Student: How does a binder grip a site where exposed hydrophobic side chains sit right beside acidic ones? That is the problem posed by this acyl carrier protein from Streptosporangiaceae.

The target sequence is: MSSEARADQDVRARIRSIILQVAPNPEGVRASETRLIEDLGYHSLALLELGFTMEDEFDLPPLDQAQVQHITTVEEVEDLVLDLLRASAEG

The starting design, an 86-residue minibinder, is: SESEEERRRRRIFRRQLRRFKRMLEFVKKLLRENPGDEEKYEIYEEIRDFILRNIEFLESGSGDPEDIKMVEEAQEELEELLKEVA

Here is the predicted structure of the unmutated complex.
Amino acid sequence: MSSEARADQDVRARIRSIILQVAPNPEGVRASETRLIEDLGYHSLALLELGFTMEDEFDLPPLDQAQVQHITTVEEVEDLVLDLLRASAEG
Amino acid sequence: SESEEERRRRRIFRRQLRRFKRMLEFVKKLLRENPGDEEKYEIYEEIRDFILRNIEFLESGSGDPEDIKMVEEAQEELEELLKEVA
Repeated sequence: MSSEARADQDVRARIRSIILQVAPNPEGVRASETRLIEDLGYHSLALLELGFTMEDEFDLPPLDQAQVQHITTVEEVEDLVLDLLRASAEG
Repeated sequence: SESEEERRRRRIFRRQLRRFKRMLEFVKKLLRENPGDEEKYEIYEEIRDFILRNIEFLESGSGDPEDIKMVEEAQEELEELLKEVA
């Protein structure tokens, strides 16, 4: 595993830890695709708090509705945050 | 001159104030739309009132070290309140 791939996996683990910390129902985690609302119990305020927590943890600019409106799973949150971190590193 | 620690504390306060103001606007929207569920309505009101008290504190705050601990405790309390909504 390359050092870049290990770094990405470390970041994904950190993201998953935060998602479970904020989740109203962390017991709903699954071995495969885990959904924020249906599996982890996220409601509108919890989703907003998750967004704020990610912004602060990863030093992201404020997330807007267009960036997040289609996100439904844990992996999709991971992908978004990693994409934003990569864009920041290139700029 | 302001120390590095004082600058860090001020950034934490400004960040938290912005987060509470953004969440307050969203909670106000939820209350205006009337969720139809009396239990959720009461929880949203509790969250709104909690946020308002913390905004007043943060806007009046001096950035003292003990105020940072209060910010951390407020965030933990918010997280507990959000779990009651579910």

Tutor: It has to cover the greasy surface while leaving the carboxylates with water or polar partners. At the start, binder M23, F26, V27 and L30 on helix 1, Y44 on helix 2 and L82 on helix 3 gather around target L45 and its neighbours. Binder R15, R19 and R22 meet the target's acidic E49, E55 and D56. Every structure and effect on binding we discuss is computed rather than measured.

Student: Trial 1 is R19E+R22N. Should I prioritize it when choosing which binders to make?

Tutor: No, deprioritize it; predicted binding falls sharply. Binder R19 forms salt bridges with target E49 and D56, R22 pairs with target E55, and both lie against target F52. The variant has no reliable placement on the target. A glutamate among acids probably causes repulsion, and asparagine is short and uncharged, but the two effects can't be separated. The start remains the working design.

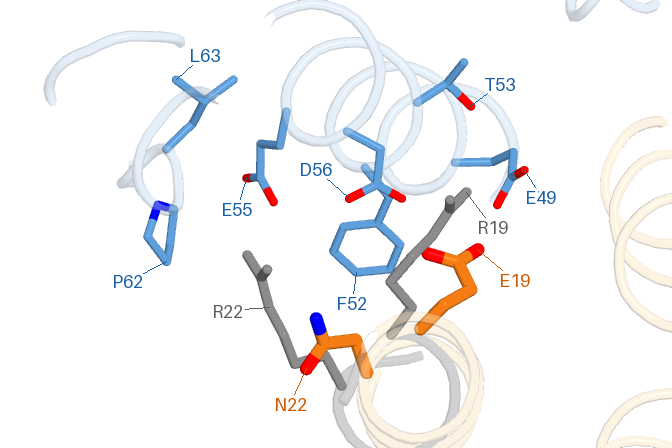
R19E+R22N is overlaid on the earlier pose, with old side chains gray, new ones orange and target residues, including E49, F52, E55 and D56, blue. These views use one predicted model apiece and draw its polar contacts as dashes; the description keeps to bonds found in a majority of the models.

Student: Does R15N+L30T, trial 2, make this a better binder?

Tutor: No, a far worse one by prediction. Binder R15 makes a salt bridge with target D56, while L30, further along helix 1, touches target L45. With both replaced, no dependable complex emerges. Losing the charge, the hydrophobic cover or both could be responsible.

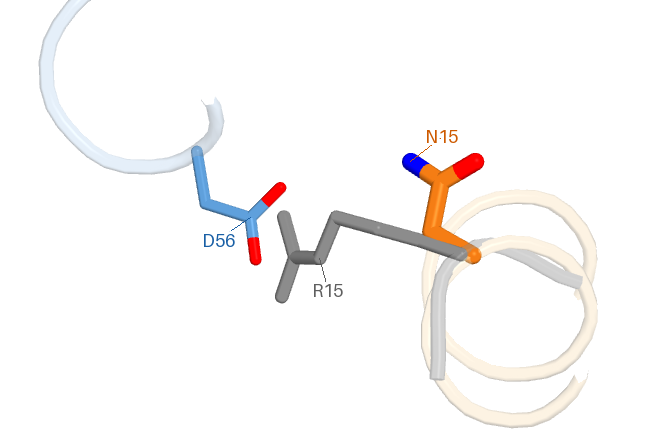
R15N is overlaid on the earlier pose beside target D56.

Student: Is binding lost with E79K in trial 3?

Tutor: No, it's predicted to be preserved. Binder E79, on helix 3, sits near the like charge of target E49. Lysine removes that pairing and hydrogen bonds to the backbone of target Q21, but binder Q75 loses its hydrogen bond to target E49. The changes may cancel, and the working design keeps E79.

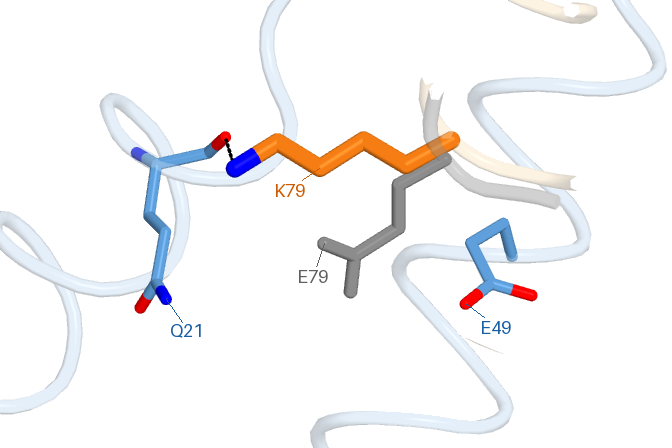
E79K is shown with target Q21 and E49.

Student: Should I prioritize M23A, trial 4?

Tutor: No, expected binding drops steeply. Binder M23 reaches from helix 1 into the middle of the site, against target L48, E49 and F52. The alanine variant can't be placed with confidence, plausibly because a methyl group leaves a hollow where the long, flexible methionine fits.

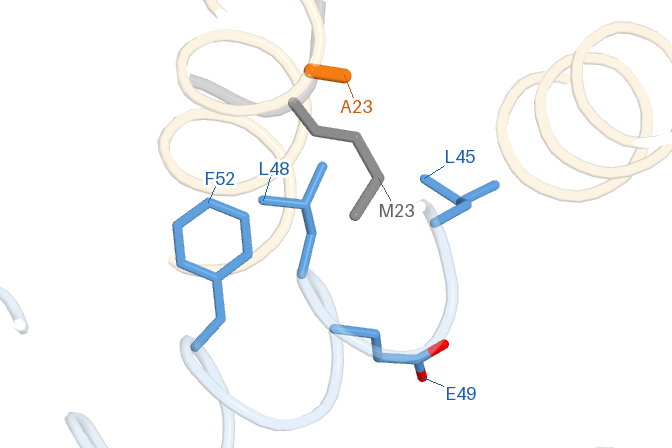
M23A is shown with target L45, L48, E49 and F52.

Student: Does L82F improve the binder in trial 5?

Tutor: No, it's predicted to be much worse. Binder L82, on helix 3, nestles against target H43, L45 and E49, and its backbone hydrogen bonds to that histidine. With phenylalanine, the binding arrangement is uncertain. The rigid ring may be too bulky for the space.

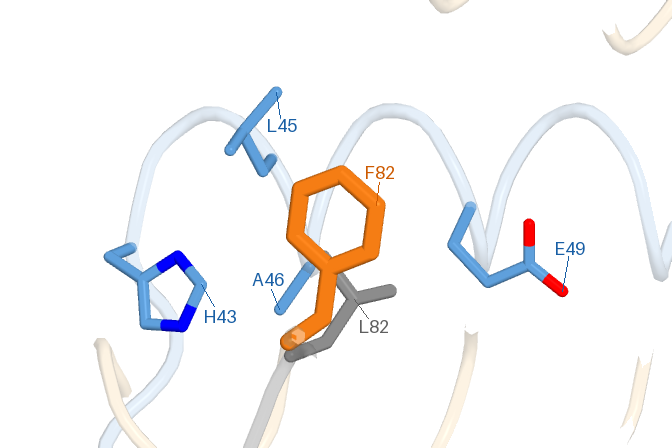
L82F is overlaid on the earlier pose among target H43, L45, A46 and E49.

Student: Is binding lost with R22K, trial 6?

Tutor: Yes, predicted binding declines. Binder R22 rests on target F52 and pairs with E55, whereas the lysine variant has no trustworthy placement. Since the positive charge remains, I infer that arginine's reach or flat guanidinium group matters too.

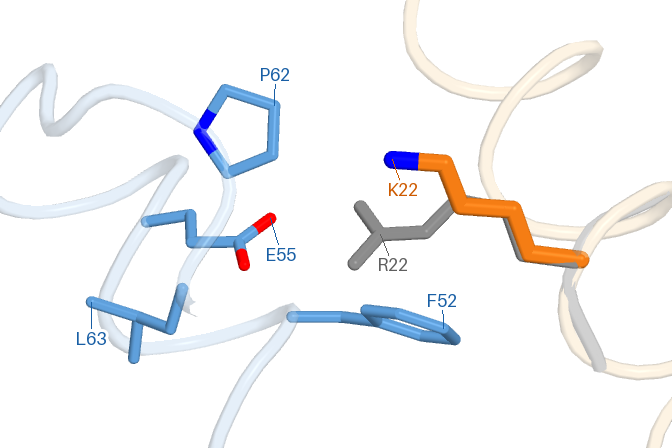
R22K is overlaid on the earlier pose near target F52 and E55.

Student: Trial 7 is E79D. Does it deserve priority?

Tutor: No, computed binding falls a long way. Aspartate keeps the negative charge that binder E79 holds near target E49, on a shorter side chain. No reliable complex results, and the contacts don't explain so large a loss.

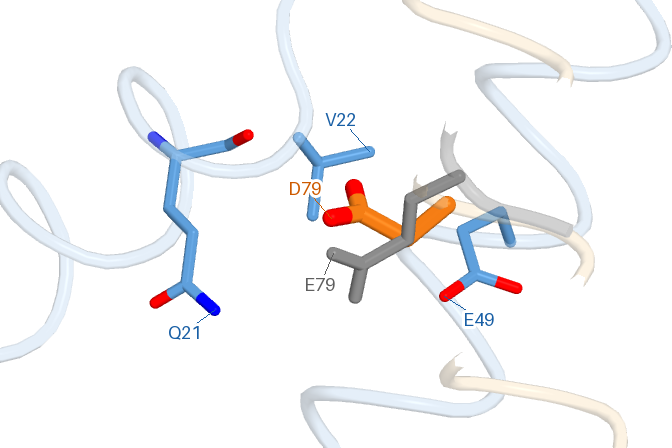
E79D is shown with target Q21, V22 and E49.

Student: Does V85W, trial 8, make a better binder?

Tutor: No, a much poorer one in the prediction. Binder V85, at the end of helix 3, leans on target H43. The tryptophan variant finds no convincing fit, so this edge of the site may lack room for a large ring.

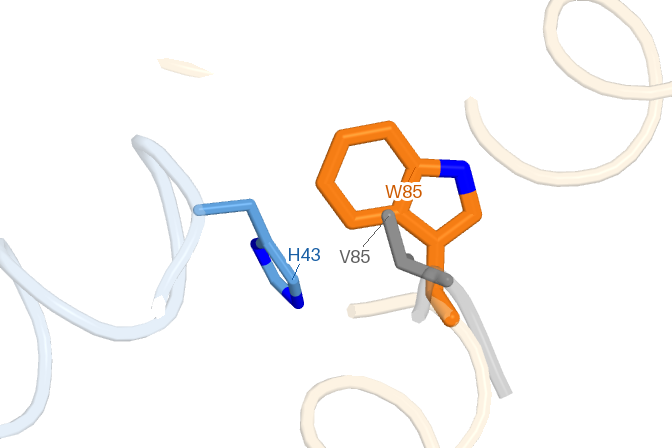
V85W is overlaid on the earlier pose beside target H43.

Student: Is binding lost with R22M in trial 9?

Tutor: Yes, a large decline is predicted, with no clear bound arrangement. Methionine could in principle cover target F52, but it can't replace binder R22's salt bridge to target E55. The milder loss with lysine suggests that both charge and shape contribute.

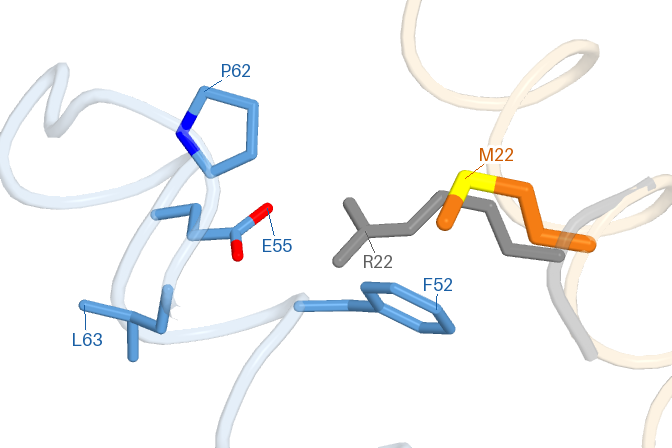
R22M is shown with target F52, E55, P62 and L63.

Student: Should I prioritize I47V, trial 10?

Tutor: No, modelled binding falls sharply. Binder I47, on helix 2, only grazes target L45, so direct contact hardly explains why the valine variant can't be placed reliably. Perhaps isoleucine supports the packing of the binder's own helices. The working design is still the starting sequence.

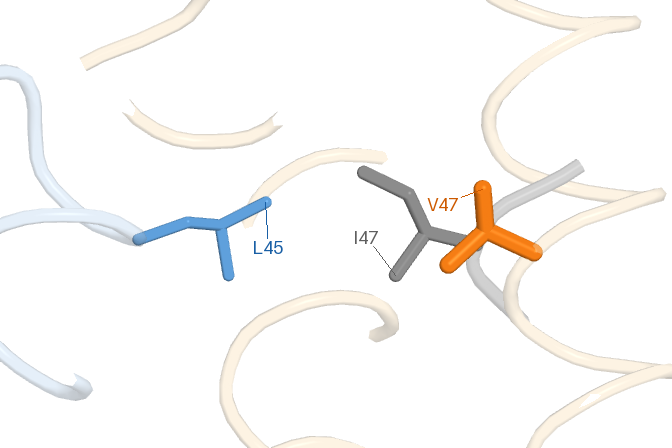
I47V is overlaid on the earlier pose near target L45.

Student: Does Q75R make this a better binder in trial 11?

Tutor: Yes, it's predicted to. On helix 3, binder Q75's hydrogen bond to target E49 becomes a salt bridge from arginine, whose positive charge probably suits this acidic patch. Binder K83 also comes to rest on target P24. Q75R enters the working design.

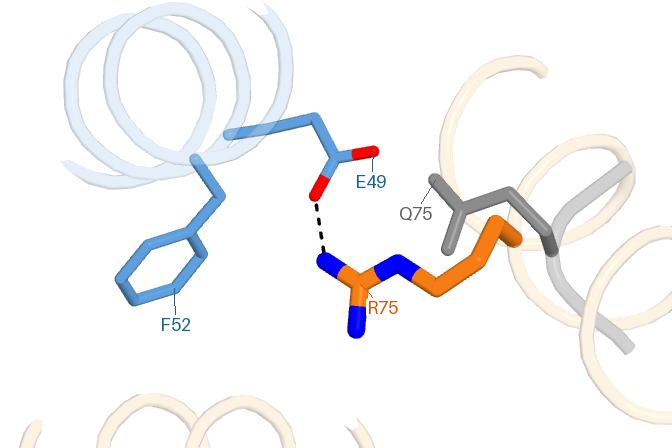
Q75R is shown with target E49 and F52.

Student: Is binding lost with F26L, trial 12?

Tutor: No, the prediction is a gain. In the working design, binder F26 on helix 1 contacts target S44 and L45. Leucine keeps those and also reaches target L48, so its smaller, branched shape may fit better. Binder R18 meanwhile gains a salt bridge to target E55 and contact with target P62. F26L is carried forward.

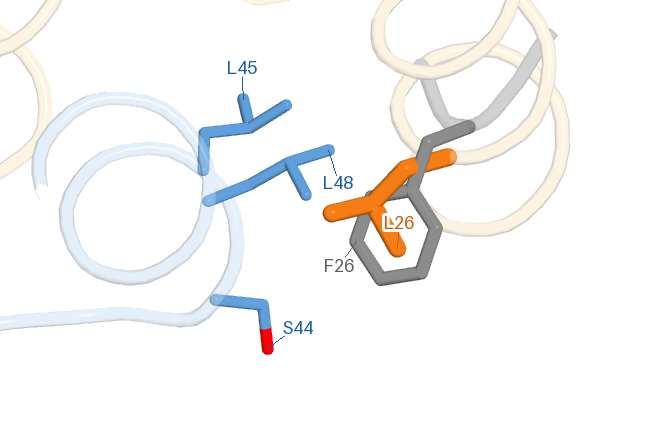
F26L is shown with target S44, L45 and L48.

Student: Should R19Q, trial 13, be a priority to make?

Tutor: No, predicted binding drops heavily. At this stage binder R19 lies against target F52, hydrogen bonds to its backbone and forms a salt bridge with target D56. The glutamine variant has no dependable placement, suggesting that this design relies on arginine's charge or reach. The edit is set aside.

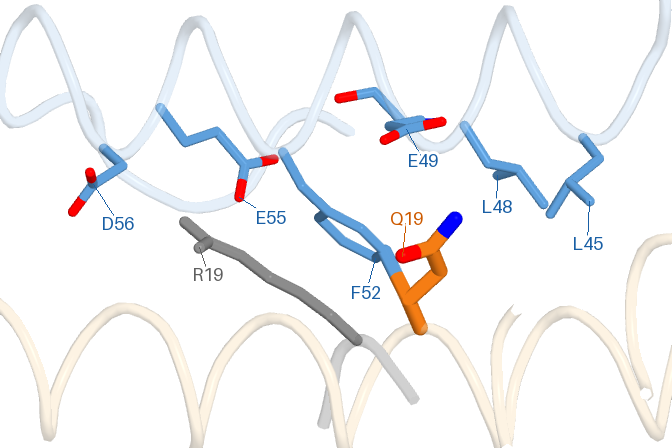
R19Q is shown with target residues including E49, F52, E55 and D56.

Student: Does L82A give a better binder in trial 14?

Tutor: No, it's expected to be far worse. Binder L82 fills the space by target H43, L45 and E49, and with alanine the complex is uncertain. A backbone hydrogen bond needs no particular side chain, so lost hydrophobic packing is the likelier cause.

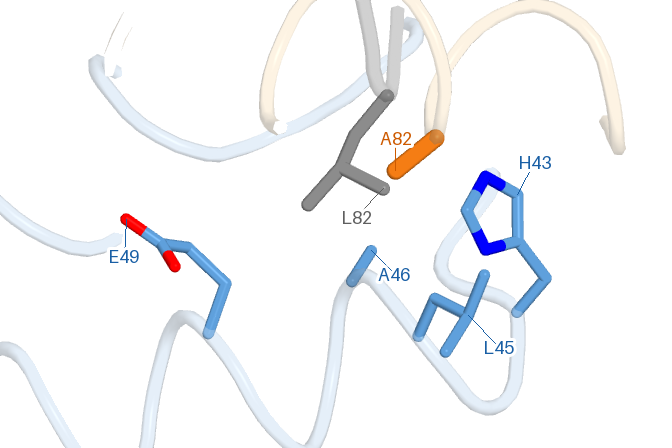
L82A is shown with target H43, L45, A46 and E49.

Student: Is binding lost with L82I in trial 15?

Tutor: No, predicted binding improves. Isoleucine keeps the backbone hydrogen bond to target H43 and the contacts with L45 and E49, while its side chain trades target H43 for A46. Binder K83 gains contact with target V22. In exchange, binder R19 loses its salt bridge to target D56, and binder M23 and V27 leave target L45. Given the alanine and phenylalanine results, a medium aliphatic side chain seems to fit, with branching adjusting how it sits. L82I joins the working design.

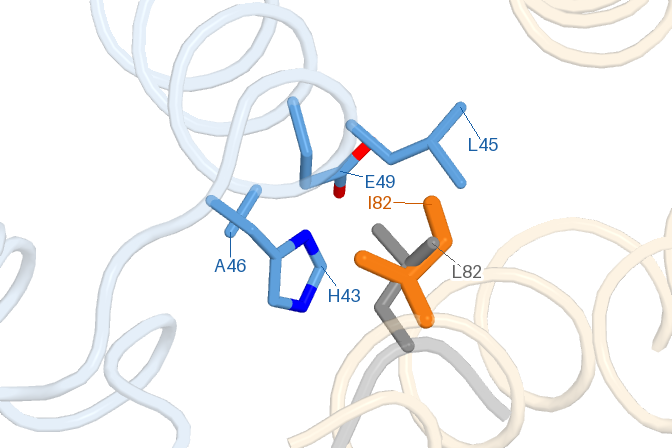
L82I is shown with target H43, L45, A46 and E49.

Student: Should I prioritize S1H, trial 16?

Tutor: There's no particular reason to; computed binding is about the same. Neither serine nor histidine at the binder's N-terminus makes lasting contact with the target. The working design keeps S1.

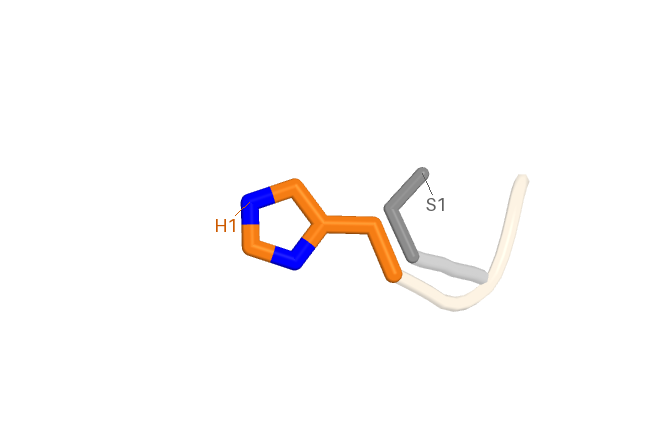
S1H is shown with no target residue close enough to draw.

Student: Does R10K, trial 17, make it a better binder?

Tutor: No, it's predicted to be much the same. This helix 1 position stays positive, and neither side chain engages the target consistently. The edit isn't kept.

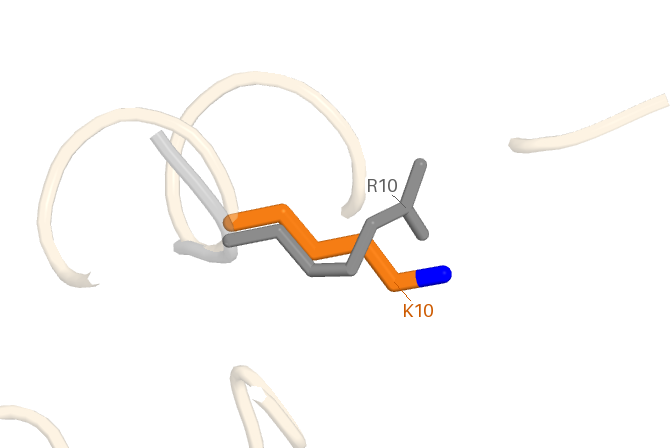
R10K is shown with no target residue near enough to appear.

Student: Is binding lost with Q16Y in trial 18?

Tutor: Yes, modelled binding declines greatly. Binder Q16, on helix 1, just brushes target D56, and the tyrosine variant has no reliable fit. A bulky ring might crowd that acidic edge, though so light a contact leaves the cause unclear. Q16 stays.

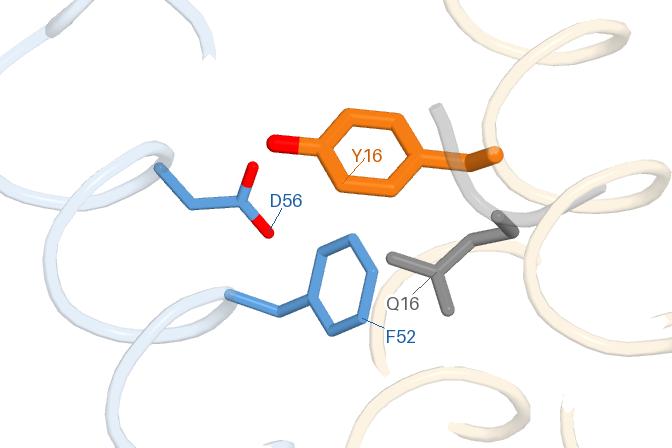
Q16Y is overlaid on the earlier pose near target F52 and D56.

Student: Trial 19 is F13M+R19Q. Should I prioritize it?

Tutor: Yes, prioritize it; predicted binding rises. In the working design, binder R19 now pairs with target E49 and touches F52. Glutamine keeps the F52 contact and hydrogen bonds to target E55 and D56. Binder R75 recovers its salt bridge to target E49, which has lapsed along the way, and binder M23 gains target L45 and F52, while binder R18 loses contact with F52. Binder position 13, also on helix 1, has no persistent target contact with either side chain. Both edits are kept.

Student: Why does R19Q fare so differently from trial 13?

Tutor: This variant also carries L82I and F13M. With L82I, binder R19 has already lost its salt bridge to target D56, so arginine may be easier to replace. F13M might also act through the binder's own packing. Nothing separates these possibilities, so neither edit of the pair earns the credit alone.

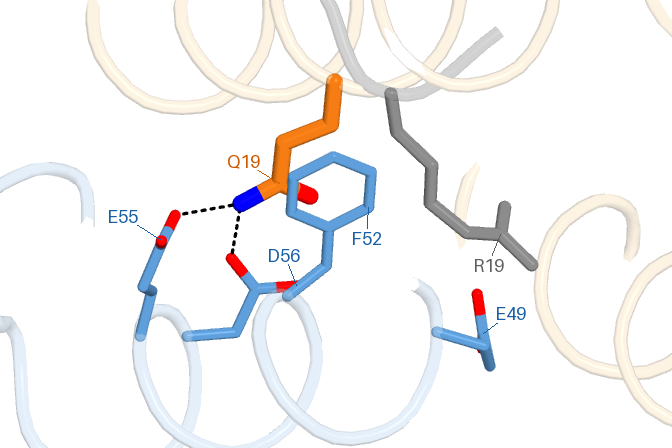
R19Q is shown with target E49, F52, E55 and D56.

Student: Which design is best overall?

Tutor: The one carrying F13M+R19Q+F26L+Q75R+L82I. It is predicted to bind far better than the start, with a confidently modelled interface.

Its sequence is: SESEEERRRRRIMRRQLRQFKRMLELVKKLLRENPGDEEKYEIYEEIRDFILRNIEFLESGSGDPEDIKMVEEAREELEELIKEVA

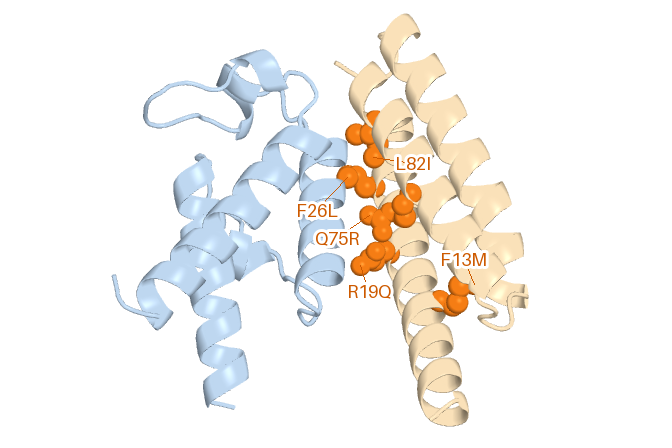
The whole final complex is shown with the target pale blue, the binder pale orange and the side chains that differ from the start as orange spheres.

Student: What does this target want from a binder, then?

Tutor: The predictions favor a closely fitted hydrophobic centre. Binder M23 spans target L45, L48, E49 and F52, binder L26 covers target S44, L45 and L48, and binder I82 meets target L45, A46 and E49 while its backbone bonds to H43. Binder L30 and Y44 complete the cover of target L45, and the compact V85 sits against target H43.

Around that centre, they favor positive charges and hydrogen bond donors facing the acids. Binder R15 pairs with target D56 and D59, and binder R75 with target E49 and D56. Binder Q16 bonds to target D56, and binder K83 lies along target Q21 to P24. Arginine is the best residue tried at binder position 22, against target F52. Glutamine at 19 is favored only in the design that also has M13 and I82.

On the binder, they argue against alanine at 23 or 82, against the aromatic replacements tried at 16, 82 and 85, and against shortening I47 or E79. They also discourage stripping positive charge from the face that meets the target's acids, unless other polar contacts take its place.